# Tuning a minibinder against cytidine deaminase

The target is a cytidine deaminase from Eubacteriales: MITDEALIEQARQAMTNAYVPYSKFHVGAALLTKTGKVYTGCNVEIASFGATNCAERTAVWKAVSEEGRLEIEKIAIVSDDPGYIYPCGICRQVLAEFADDEMQIIATNKSGEYRVVRFGDILPNAFRSF

The starting binder is a 71-residue miniprotein: HHHHHHKLTDEEWEILLERLERLMRKMGPSPYPGLAEGFLDYFVDKLGSAEAVAEYLDAMYENPDLYVLPQ

Co-folded model of the target and the binder:
């Protein structure tokens, strides 16, 4: 079973490939599936802004493209930010498609520290289907 | 804690950052603070003033199909 630290390291390696000519801000992600597989992603910025892809969506697209089905156990997100960051907006909604409220988010800071939070607890105003 | 673009007052920066974060929630990547600030720096660099940036962000918000990031 991969450790949280090892999953973070894979996210950091993916971050080095980010295509960020506009923001210059790098993000990496590594998700662990409930089947024990790891998929990584980095952010890819496009001038047609709606086509810009976040690191976590990149990881999700790869996982679905390889496995056809996806259930996310945990996801690590790393970035240039000095503090802890959490997905929101469209990127949160993409994760919500493939995860329940118990999915773990490993949020990191630039100091090498990290914390684990429950997906259901971030941004409680996230869009929900009823 | 963040570096601001020297062409803007702190108040202009915060107002525009909030507008940009709203645009990002609508159509872009998660508005991580540093990511949003990086994009805002880019807008200011290309457009030159708070007024020009505000107009462009509003146009993108209203008509996302018609606008790209400023060149």
């Amino acid at each position: 079973m991969i450790t949280d630290e090892a999953l973070i390291e894979q996210a950091r390696q993916a971050m080095t490939n980010a295509y960020v000519p506009y923001s210059k801000f790098h993000v990496g992600a590594a998700l662990l599936t409930k089947t024990g597989k790891v998929y990584t992603g980095c952010n890819v910025e496009i001038a047609s802004f709606g086509a810009t892809n976040c690191a976590e969506r990149t990881a999700v697209w790869k996982a679905v493209s390889e496995e056809g089905r996806l259930e996310i156990e945990k996801i690590a997100i790393v970035s240039d930010d000095p503090g802890y960051i959490y997905p929101c907006g469209i990127c949160r909604q993409v994760l919500a498609e493939f995860a329940d409220d118990e999915m773990q988010i490993i949020a990191t800071n630039k100091s090498g520290e990290y914390r684990v939070v429950r997906f259901g607890d971030i941004l409680p105003n996230a869009f929900r289907s009823f | 804690h963040h570096h601001h673009h020297h062409k803007l007052t702190d108040e202009e920066w915060e107002i525009l950052l909030e507008r940009l974060e709203r645009l990002m929630r609508k159509m872009g990547p998660s508005p991580y603070p540093g990511l949003a600030e990086g994009f805002l720096d880019y807008f200011v660099d290309k457009l030159g003033s708070a007024e020009a940036v505000a107009e462009y962000l509003d146009a993108m918000y209203e008509n996302p199909d018609l606008y790209v990031l400023p060149q």

The site is made of loops and short stretches of helix. Binder helix 1 meets target F49, helix 2 lies along target Y22 and F25, and the loop between these helices reaches toward target T52 and I85. Helix 3 also touches target F49, and the binder's tail runs beside target A47.

All structures and outcomes here come from a structure prediction model, so real binding may differ. Each design makes one substitution in the parent, meaning the best design so far.

## Helices 1 and 2 and the tail

The first design makes K26W in helix 1, where the lysine only grazes target I90. Think of it as a predicted downgrade to binding, which leaves the parent unchanged. The model no longer places the binder with confidence, so there are no reliable contacts to explain the loss.

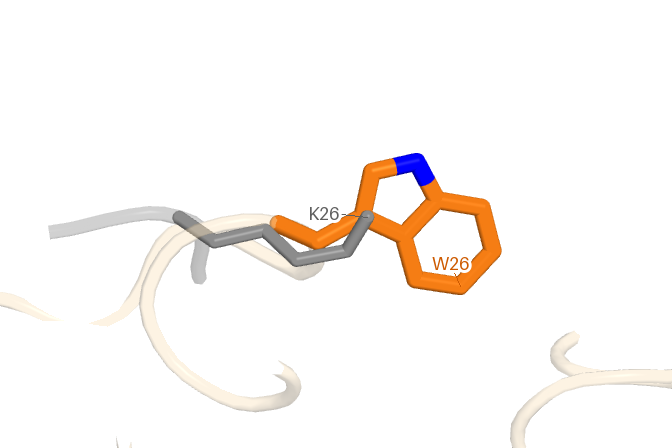
Close-up of K26W, with the old side chain gray and the new one orange; target residues, blue in close-ups, are too distant to be drawn here. Dashes in these pictures mark polar contacts in a single prediction; the text counts only contacts that most of the models share.

G34M adds a side chain in helix 2, where the glycine makes only faint contact with target F25 and D81. Should the binder carry it, its affinity is predicted to rise. M34 rests against target F25, D81 and P82, probably filling space that glycine leaves empty. Although binder P29 loses target C54 and binder Y32 loses target Y86, this design becomes the parent.

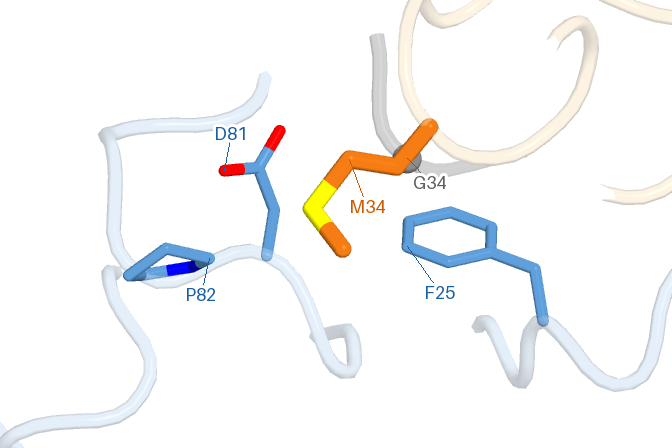
G34M beside target F25, D81 and P82.

L69F changes a tail leucine that lies against target Y22, A47 and F49 and shares a backbone-to-backbone hydrogen bond with A47. There is reason to expect that it makes binding much weaker. No dependable pose emerges, perhaps because the rigid ring cannot fit where leucine does. The parent keeps L69.

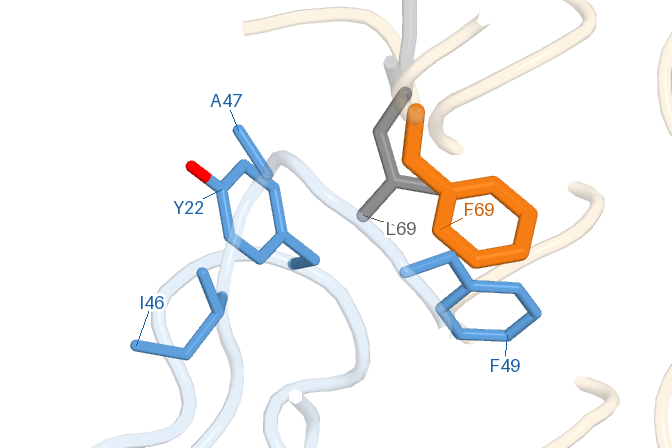
L69F, laid onto the parent's pose, with target Y22, I46, A47 and F49.

M34Y puts an aromatic ring where the helix 2 methionine meets target F25, D81 and P82. Think of this as neutral for predicted binding, so M34 stays. Tyrosine touches the same residues, which suggests that covering this patch matters more than the exact shape of the side chain.

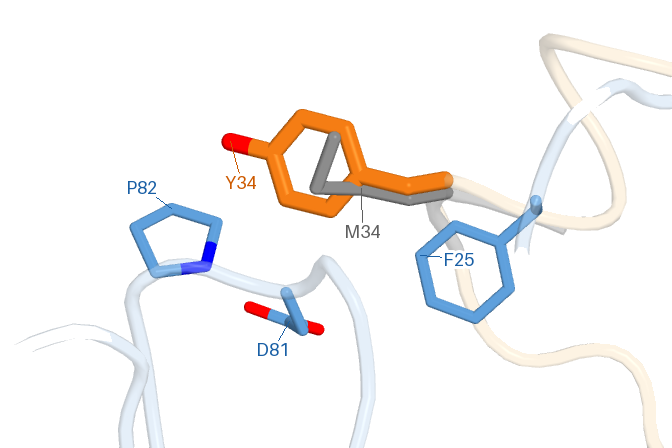
M34Y with target F25, D81 and P82.

L23N replaces a helix 1 leucine that leans on target F49. With this substitution, affinity is expected to fall sharply, and L23 is retained. The binder's placement becomes uncertain. Asparagine is close to leucine in size, but its polar amide is probably a poor partner for a phenyl ring.

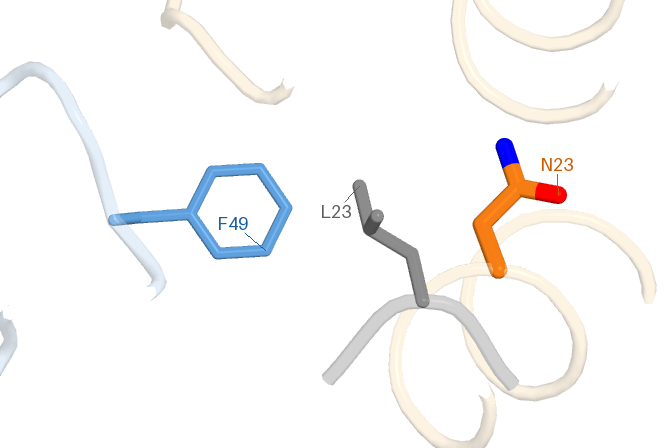
L23N next to target F49.

Y42M removes the helix 2 ring that contacts target Y22. There is reason to expect far weaker binding, so the parent is unchanged. The model cannot settle on a bound arrangement. A flexible methionine may be unable to replace the broad, flat surface that one tyrosine offers another.

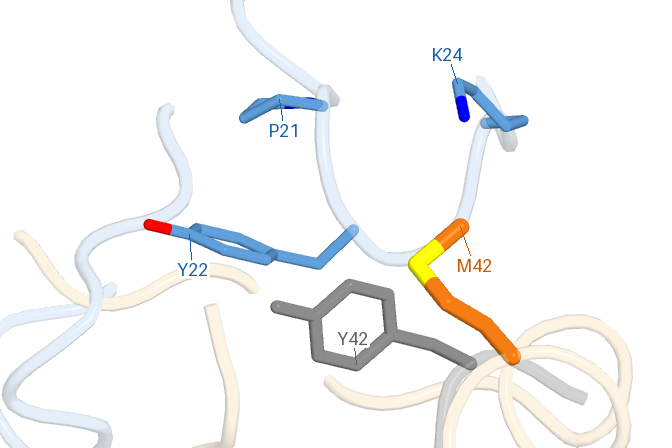
Y42M, superimposed on the parent's pose, with target P21, Y22 and K24.

## The connecting loop and the contacts around it

Y32H alters the loop between helices 1 and 2, where the tyrosine touches target V27 and I85 and hydrogen bonds to E56. Think of it as an upgrade to modelled binding. H32 keeps target I85 but otherwise changes partners, lying against F25 and D81 and hydrogen bonding to D81. The smaller ring may be well placed to offer an NH to that carboxylate. Binder M27 loses contact with target G50, but Y32H is carried forward.

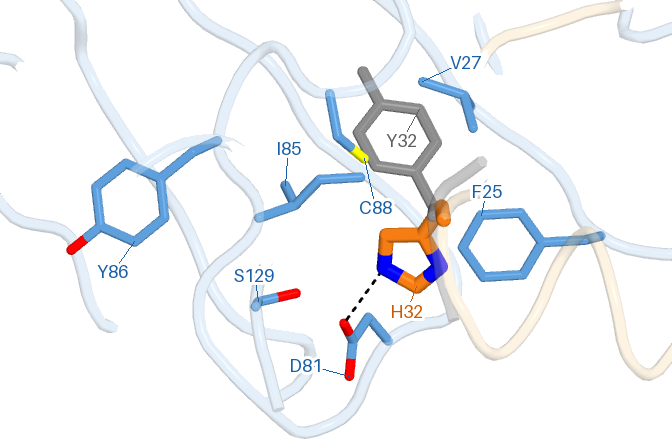
Y32H among target residues including F25, V27, D81 and I85.

L69M puts an unbranched side chain in place of the tail leucine nestled among target Y22, A47 and F49. Should the binder carry it, its computed affinity drops, so leucine stays. Methionine keeps the same partners and the backbone hydrogen bond, so the contacts do not explain the result. It may fit less snugly or give up more flexibility on binding.

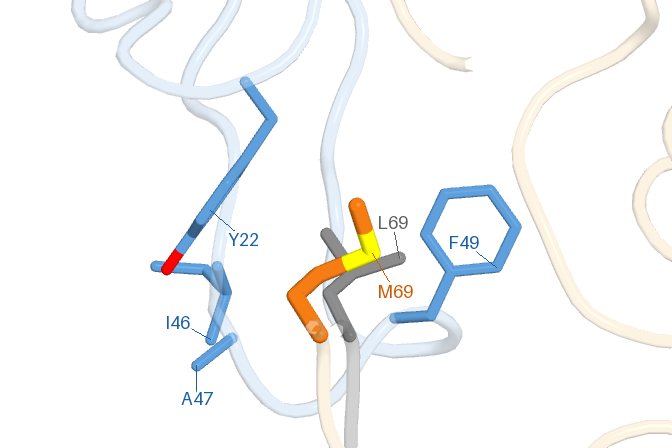
L69M with target Y22, I46, A47 and F49.

L35A shortens a helix 2 side chain that touches target F25. There is reason to expect that binding becomes neither stronger nor weaker, and the parent keeps L35. Alanine still reaches F25, while binder M27 regains target G50 and binder M34 picks up target D80. The extra bulk of leucine seems dispensable here.

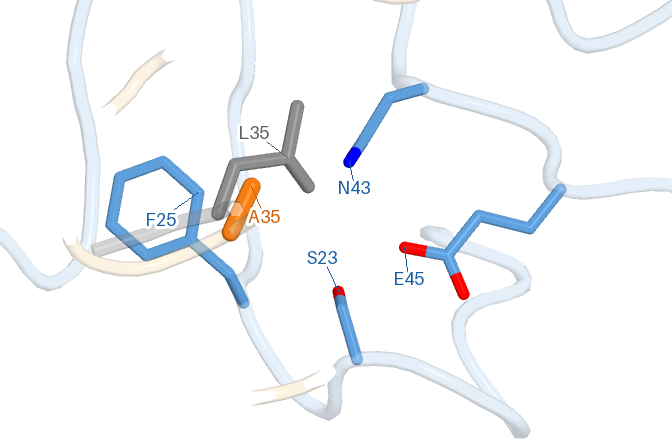
L35A near target S23, F25, N43 and E45.

H32I exchanges the loop histidine, which contacts target F25, D81 and I85 and hydrogen bonds to D81, for a hydrocarbon side chain. Think of this as a step down in predicted binding, so H32 remains. Isoleucine touches only F25. Both tyrosine and histidine find an acidic partner from this position, which suggests that it suits a ring able to donate a hydrogen bond.

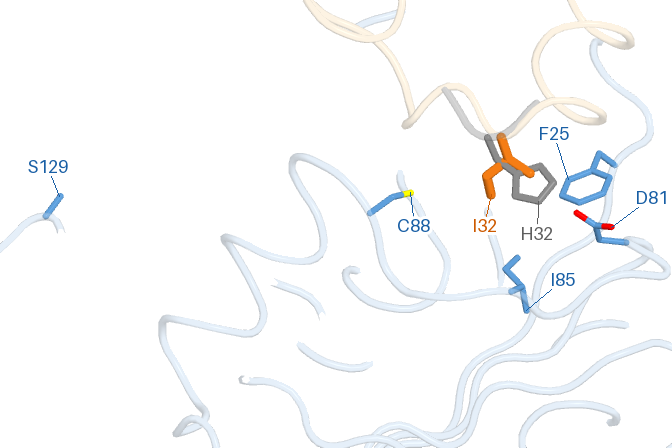
H32I among target residues including F25, D81 and I85.

G28Y places a large ring at a loop glycine that just brushes target F49. Should the binder carry it, its affinity is predicted to fall steeply, and the glycine is kept. The model gives no trustworthy pose. There may be no room for the ring, or the loop may need a backbone shape that glycine adopts more easily than other residues.

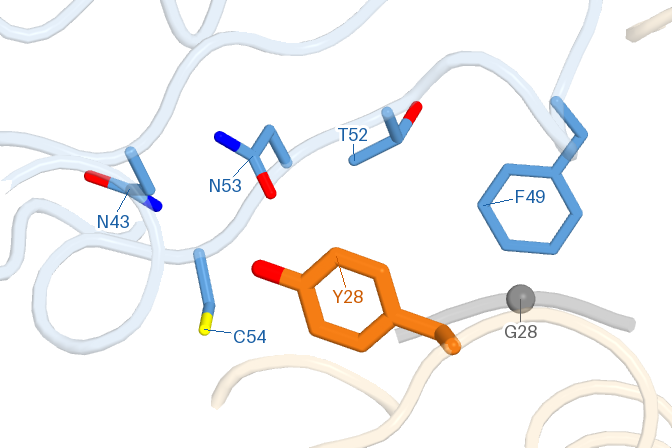
G28Y with target N43, F49, T52, N53 and C54.

P29I changes the next loop residue, a proline resting on target F49 and T52. There is reason to expect that it makes binding stronger, and this design becomes the parent. I29 has the same partners as proline, but binder M27 now touches target G50, and the backbone of binder G28 hydrogen bonds to target R57. Removing the constraint of the proline ring plausibly lets the neighbouring residues settle against the target.

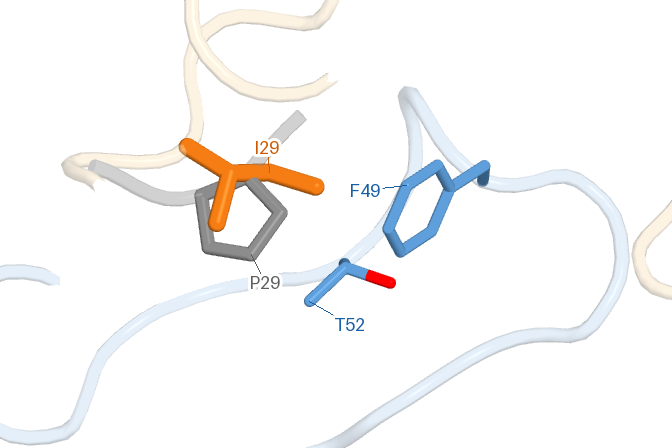
P29I beside target F49 and T52.

## Side chains around target F49

L69S brings a small polar residue to the tail position where leucine contacts target Y22, A47 and F49. Think of it as a large downgrade to predicted binding, and one the parent does not adopt. Serine keeps Y22, A47 and the backbone hydrogen bond but loses F49. New contacts from binder L20 to target F49 and from binder M34 to target D80 do not compensate. Together with phenylalanine and methionine, serine suggests that this spot needs leucine's particular size and shape.

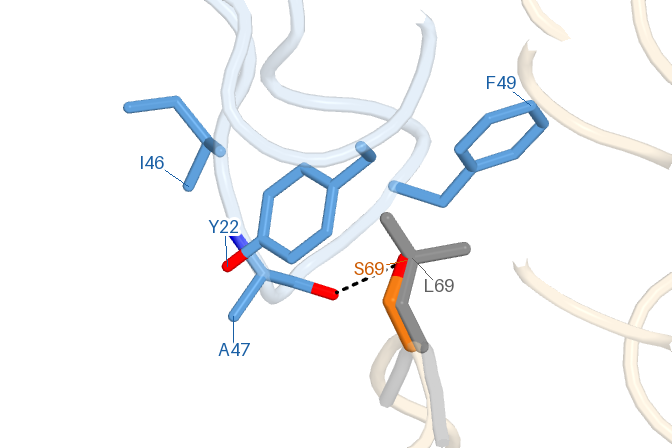
L69S with target Y22, I46, A47 and F49.

I29V trims a carbon from the loop isoleucine that meets target F49 and T52. With valine there, affinity is expected to hold steady, so I29 stays. Valine touches the same residues, and either branched side chain appears able to cover them without proline's restriction on the backbone.

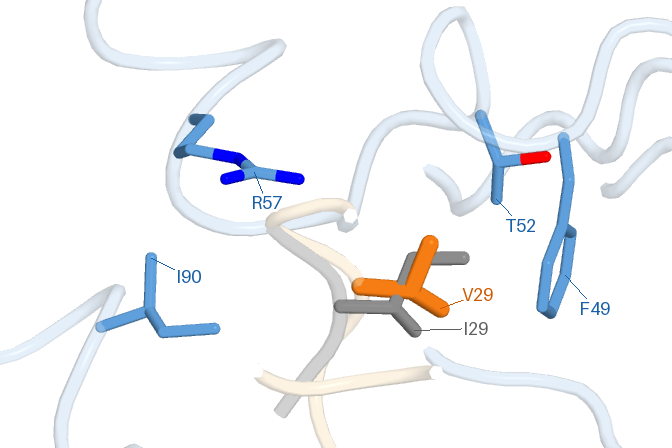
I29V near target F49, T52, R57 and I90.

L20I moves the branch point of a helix 1 leucine that is only marginally in reach of target F49. There is reason to expect essentially unchanged binding, and L20 is kept. Isoleucine makes no consistent contact with the target, so this position probably contributes little to the interface.

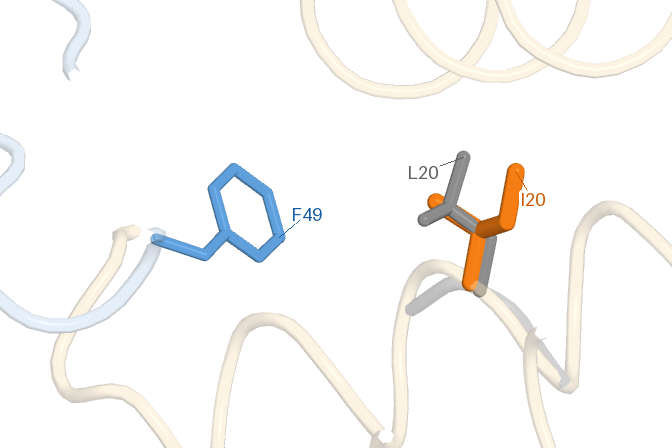
L20I and target F49.

L23E introduces a negative charge where the helix 1 leucine sits against target F49. Think of it as a predicted loss of binding, so the parent stands. E23 has no lasting target contact and binder M27 loses target G50, although binder Y67 gains F49. As with asparagine, the likely cost is the removal of nonpolar surface beside the ring.

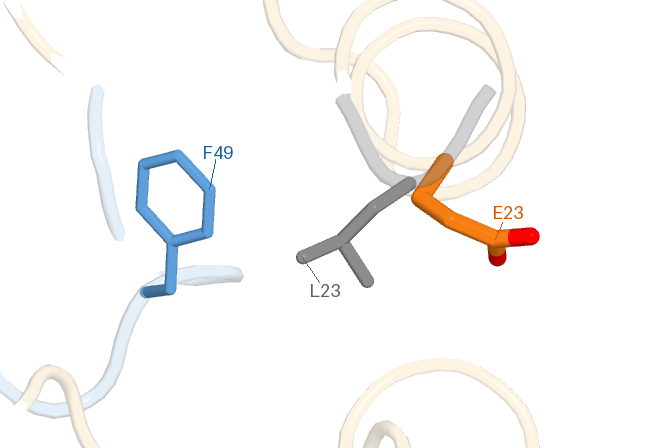
L23E beside target F49.

## The interface as a whole

The best design carries G34M, Y32H and P29I. It is predicted to bind far better than the starting binder, and its interface is modelled with confidence.

Its sequence is: HHHHHHKLTDEEWEILLERLERLMRKMGISPHPMLAEGFLDYFVDKLGSAEAVAEYLDAMYENPDLYVLPQ

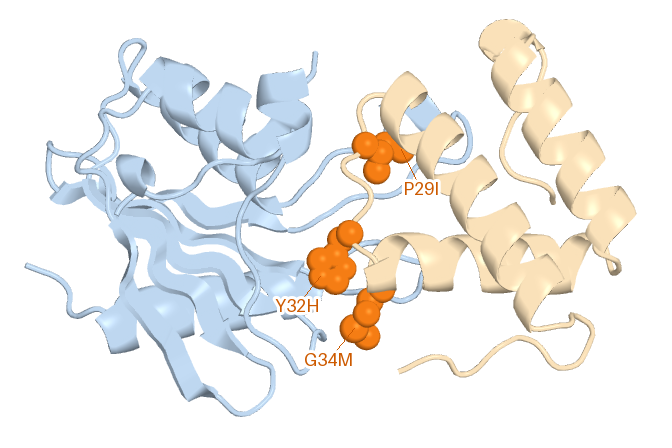
The whole final complex, with the target pale blue, the binder pale orange and the side chains that differ from the start as orange spheres.

The predictions favor a nonpolar collar around target F49, supplied by binder L23, M24, M27, I29, F39, M60 and L69, of which M24, M27, F39 and M60 are untested. Leucine is preferred at position 23, where polar or charged replacements are best avoided. It is also preferred at 69, where an aromatic, an unbranched and a small polar side chain all fare worse, even when the backbone hydrogen bond to target A47 survives. Against target Y22, the model favors keeping the aromatic binder Y42.

Near target F25 and D81, the predictions favor a hydrogen-bonding histidine at binder position 32 and a substantial side chain, such as methionine or tyrosine, at 34. The connecting loop does best with glycine at 28 and isoleucine or valine in place of proline at 29. Position 35 tolerates alanine and position 20 tolerates isoleucine, while the large rings tried at 26 and 28 are predicted to weaken binding.